Questions about a nanobody for biotin carboxyl carrier protein

The target is the biotin carboxyl carrier protein of acetyl-CoA carboxylase from a Caldisericota bacterium, possibly just one domain of it: MKENILIKIFDSAYSLMLEENLVELTWESKSERIYIRRKRESSKNLPKIEKIGEKKVEEEEKEEKGRDFVRSPINGFFYRSPSPGAPPFVDVPCEVKKGQTLCIIEAMKVMNEIKAEKDMRILRVLVENGKEVKEGQELFEIE

The starting nanobody is: EVQLVESGGGLVQAGGSLRLSCVASGIELENRWNAWYRQPPGNERDWVATIISDTTYYADSVKGRFTVSRDNAKNTLYLQMNSLEPEDTATYYCWDYREDIWGQGTLVTVSS

In silico complex, binder last:
């Protein structure tokens, strides 16, 4: 009951501590250790506990292979909508069909529509509207 | 030089239709990113419709009633507006992304 909420809170706080190098999180949780102030941990922590340590067999397909990305084919500027002031092409999370426009990459004032290569579910948009992207850069996380 | 000139606006009764034209000079519209916007009296300019190459996009408020198209031979962008409502009253502008230019607008007034 209360543990599912506490665990989620601690997981979030732990991630934040790693990200921000915080030193004053004085939570004392049992199995998570999140309670202390961490100093520099962690090693991205990720390679140790999350995947490698114990269950790469059970989740690795889902966490590494089960997620795929739509990438930019060129350098340019990323636009989420068909025009300034218009709603975005995809309002994530959402399902899209092959051929559906996901975004526009503008290069040298030429607009390149990026269309879904297959039916897919868009989970997240990884780039802010109007920001520069490089060839190969991940634009959307999909499944 | 490079210009976009809108025309076809006017007074029309609710339920009526109008076809706006945007004639381009100094550029060729083929395969460009063009759009129609409108500015209702006292309000900000709102997006209406976009055409990128052969793909068209519409604001929800006009979907099914308005159609954007382009005639490359006449170098003209069109906005066919059907089933007009008083809320469609606005000055309508044609826009070209590449040159980042607007026309001077054409006023559409929809009355009962």

The site combines target loops, including P82 to P87, F89, T101 and K109, with strands carrying Y79, I104, E106, M111, E113 and K115. The nanobody meets it with all three CDRs and part of its framework. Numbering is sequential along each chain, with no antibody scheme, and every substitution is in the binder. No binding is measured here; structures and outcomes alike come from a prediction model.

1. Were the binder to carry Y57F and Y97F, how would it fare against the starting design? Likely on par, so neither is kept. In CDR2, F57 still packs on target P82 and F89 and lies against T101, but loses the tyrosine's hydrogen bonds to T101 and E113. In CDR3, F97 keeps target E106 and M111 and adds Y79. The rings may matter more than their hydroxyls, though the two substitutions could offset each other.

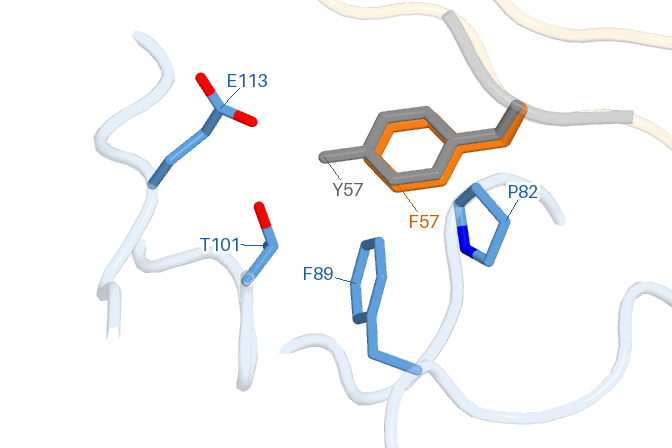
Y57F beside target P82, F89, T101 and E113, with the old side chain gray, the new one orange and target residues blue. Only one of the repeated predictions is pictured each time, with dashes for its possible hydrogen bonds; the text goes by what most predictions agree on, which may be fewer bonds.

2. Does T55S weaken predicted binding? No, it strengthens it, and becomes the running best. Threonine at this CDR2 position only grazes target E113 and K115, whereas serine hydrogen-bonds to E113. Shedding the methyl group may free the hydroxyl to face the carboxylate.

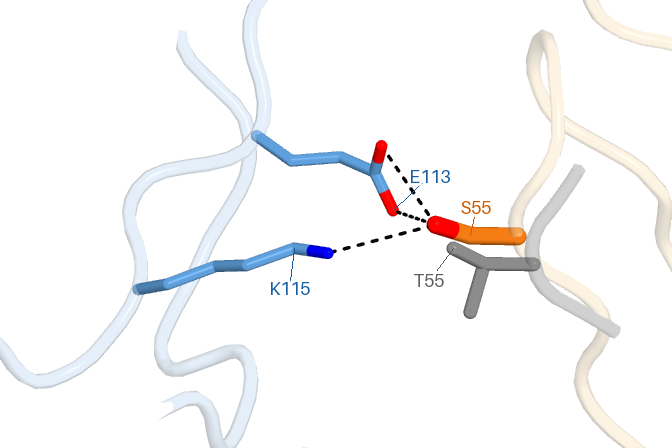
T55S beside target E113 and K115.

3. Which is predicted to bind more tightly, the S55Y variant or the running best? The running best, by far. Serine's hydrogen bond to target E113 gives way to a complex that the model cannot place reliably. Tyrosine also has a hydroxyl, but presumably holds it too far out.

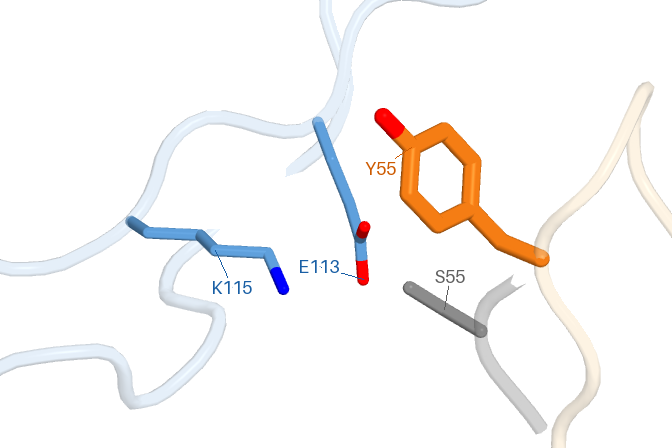
S55Y with target E113 and K115.

4. What does W33A do to predicted affinity? It raises it greatly, and is carried forward. The CDR1 tryptophan packs on target P82, I104 and M111 and hydrogen-bonds to the P82 backbone, while alanine touches only M111. Lost contacts do not explain a gain; perhaps the bulky ring keeps the surrounding residues from settling well.

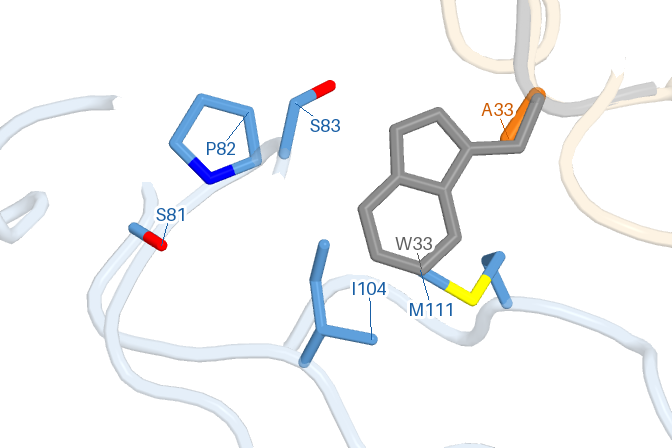
W33A among target S81, P82, S83, I104 and M111.

5. How would a binder with I52L and Y57N fare against the running best? Likely far worse. In CDR2, leucine keeps target E113 but trades P82 and I104 for M111. Asparagine retains only target P82, giving up F89 and both hydrogen bonds. Either could be responsible, since both withdraw from the same hydrophobic patch.

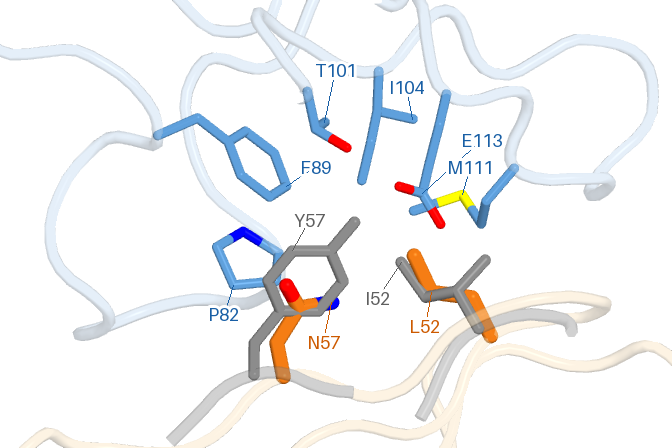
Y57N and I52L with target P82, F89, T101, I104, M111 and E113.

6. Does Y97S weaken binding in the model? Yes, severely. Tyrosine lies against target E106, K109 and M111, but serine scarcely reaches M111. The framework contacts also shift: binder Y37 and W47 gain hydrogen bonds to target S83, while W47 loses packing on P82 and S83. Serine seems too short to support this side of the interface.

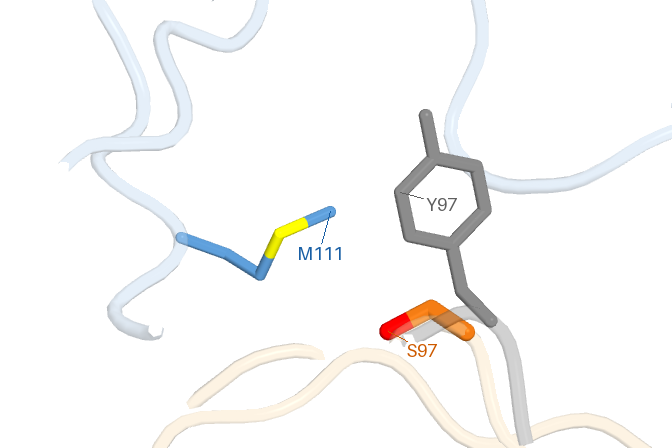
Y97S near target M111, with the old binder laid onto the new pose.

7. Between the I52W variant and the running best, which should bind more tightly? The running best, by a wide predicted margin. Tryptophan keeps target I104 and E113 and reaches M111, but leaves P82, and binder Y57 loses its hold on target T101. The large ring probably crowds its CDR2 neighbour.

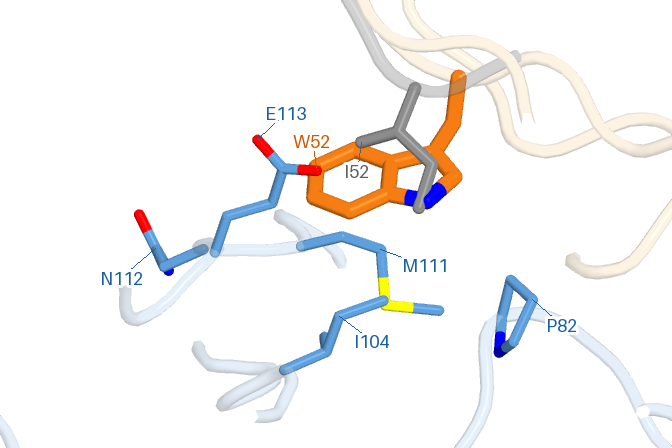
I52W among target P82, I104, M111, N112 and E113.

8. What do I52L and Y97S together do to expected affinity? They lower it sharply. Leucine keeps target I104 and E113 but misses P82, and serine again only brushes M111, with the same framework shifts as in trial 6. Since Y97S is very costly alone, this says little about leucine, except that it offers no rescue.

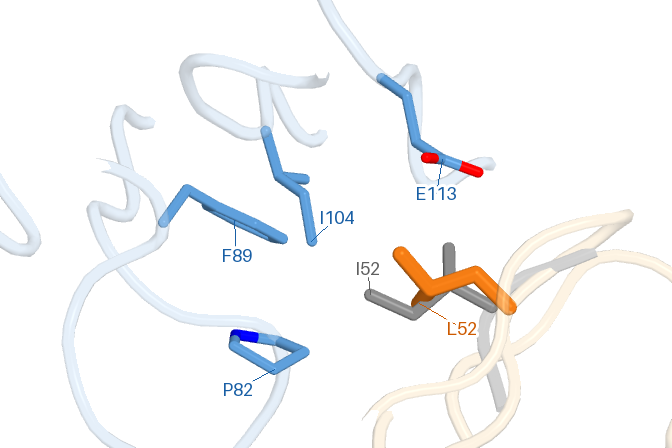
I52L with target P82, F89, I104 and E113, the old binder laid onto the new pose.

9. Were the binder to carry S55H, how would it compare with the running best? Likely worse. Histidine preserves the hydrogen bond to target E113 and adds packing against it. The bond alone is apparently not enough, and small size may matter too.

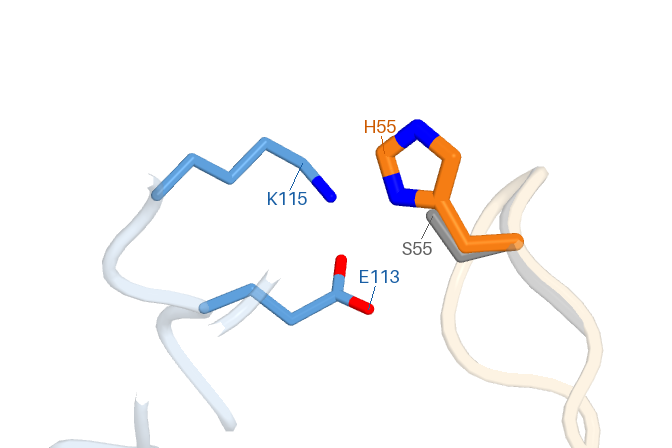
S55H beside target E113 and K115.

10. Do E28T and Y97R weaken predicted binding? No, they strengthen it, and both join the running best. Position 28 in CDR1 has no lasting target contact before or after. Arginine keeps target M111 but gives up tyrosine's packing on E106 and K109. A more positive binder might suit the site's glutamates, but no salt bridge appears, and neither substitution can be credited alone.

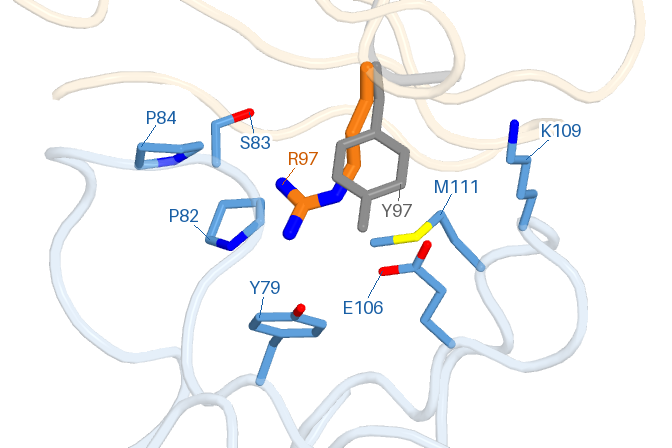
Y97R with target Y79, P82, S83, P84, E106, K109 and M111.

11. Which does the model favor, a variant with Y57L and R97M or the running best? The running best, by far. The variant has no dependable placement, so its contacts cannot be read. It removes both the ring lying on target P82 and F89 and the arginine against M111, and their costs cannot be separated.

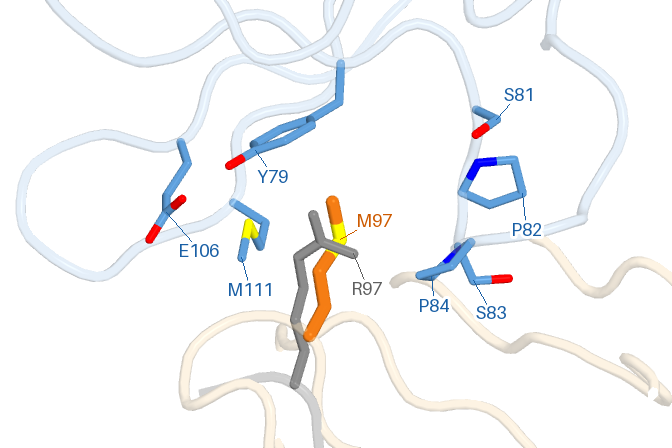
R97M with target Y79, S81, P82, S83, P84, E106 and M111.

12. What do R97F and E99D do to predicted affinity? They lower it. Phenylalanine packs on target E106 and K109 as well as M111, and binder A33 and I52 also gain contact with M111. Position 99 in CDR3 makes no steady contact either way. The added packing does not explain the decline, which might reflect the lost charge or an indirect effect of aspartate.

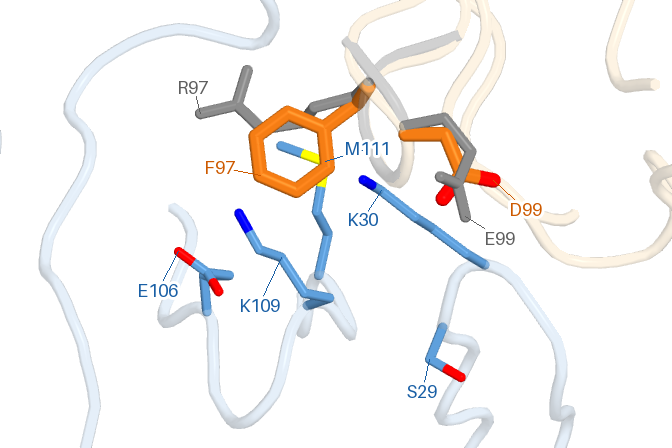
R97F and E99D with target S29, K30, E106, K109 and M111, the old binder laid onto the new pose.

13. How would a binder with S55T and Y57L fare against the running best? Likely far worse. Both replaced residues hydrogen-bond to target E113, and without them the model finds no convincing arrangement. Y57L is common to this result and trial 11, which casts suspicion on it, though threonine also undoes the gain of trial 2.

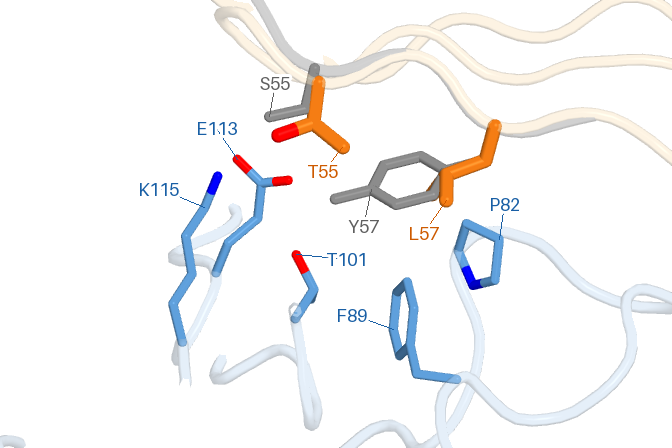
Y57L and S55T with target P82, F89, T101, E113 and K115, the variant laid onto the earlier design's pose.

14. Does S55Y weaken predicted binding on the present running best? Yes, greatly. Tyrosine packs on target K115 instead of bonding to E113, while binder I52 loses target I104 and binder Y57 loses its packing on target T101. Bulk here seems to unsettle the neighbouring CDR2 residues.

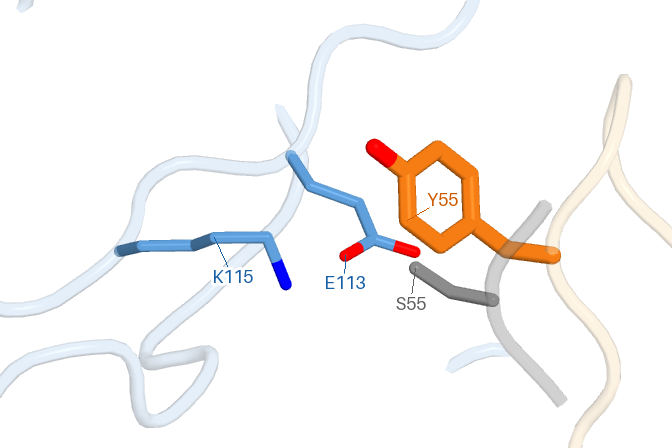
S55Y next to target E113 and K115.

15. Which is expected to bind more tightly, the Y57V variant or the running best? The running best, by a large margin. Valine touches only target P82, losing F89, T101 and E113. Set beside the phenylalanine in trial 1, this suggests that the position needs an aromatic ring's reach and flat face.

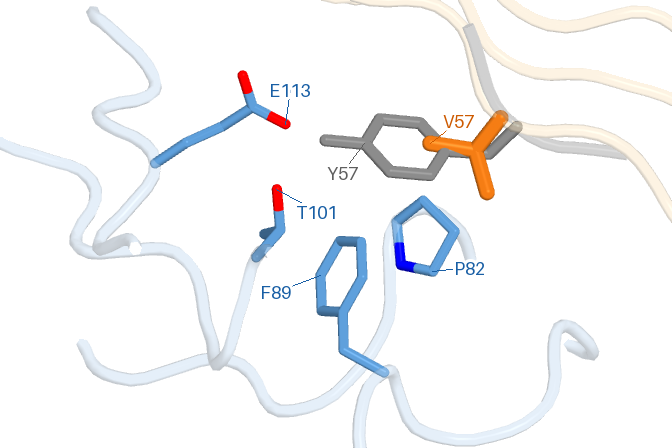
Y57V with target P82, F89, T101 and E113.

16. What does R97L do to modelled affinity? It lowers it steeply. Leucine packs on target M111 just as arginine does, so the contacts leave the drop unexplained. Leucine may lack the reach that arginine and the aromatic residues share.

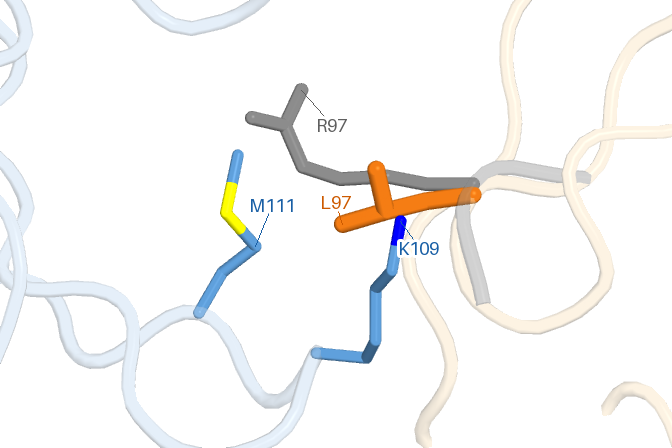
R97L near target K109 and M111, with the old binder laid onto the new pose.

17. Were the binder to carry I52S and R98E, how would it fare against the running best? Likely far worse. Serine abandons target P82, I104 and E113, and binder Y57 lets go of target T101. In CDR3, glutamate forms a salt bridge with target K109 in place of arginine's hydrogen bond to its backbone. The lost hydrophobic packing is a plausible cause, but neither substitution is tested alone.

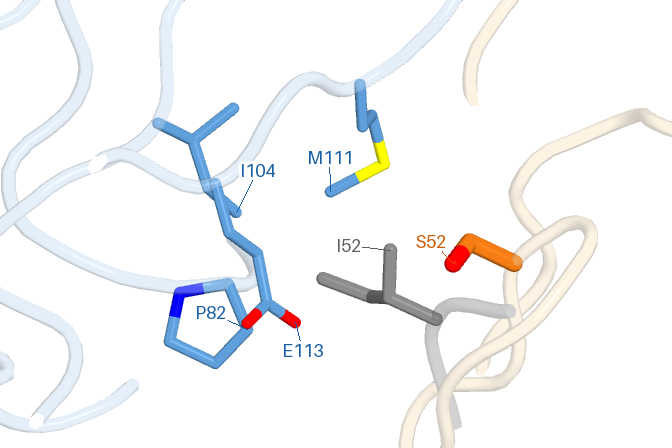
I52S with target P82, I104, M111 and E113.

The best design overall comes from trial 10 and carries E28T, W33A, T55S and Y97R. It is predicted to bind far better than the start, with a confidently modelled interface: EVQLVESGGGLVQAGGSLRLSCVASGITLENRANAWYRQPPGNERDWVATIISDSTYYADSVKGRFTVSRDNAKNTLYLQMNSLEPEDTATYYCWDRREDIWGQGTLVTVSS

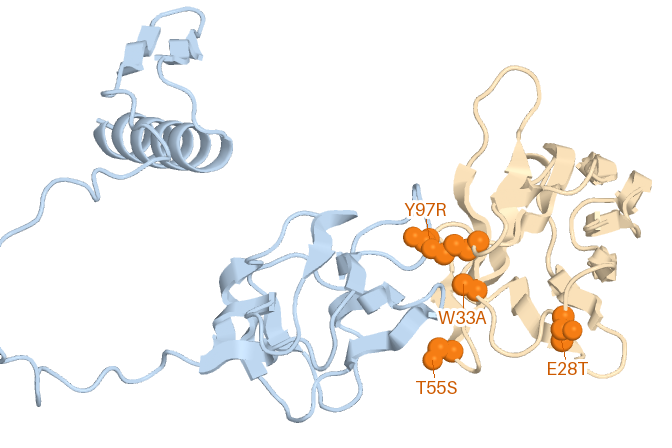
The final complex, with the target pale blue, the binder pale orange and side chains that differ from the start as orange spheres.

What does this target want from a binder? The predictions favor a closely fitted CDR2: isoleucine at 52 against target P82 and I104, a small serine at 55 bonding to target E113, and an aromatic ring at 57 across target P82, F89 and T101. They prefer alanine to tryptophan at 33. At 97, beside target M111, they favor a far-reaching side chain, with arginine doing best in the company of T28. Binder Y37, W47, T50 and W95 hold the target's proline-rich loop and binder R98 meets target K109, though none is varied alone.

The predictions argue against large rings at 52 or 55, non-aromatic replacements at 57, and serine or leucine at 97. Extra contacts are no guarantee, as the large predicted gain here comes from removing a side chain that makes several.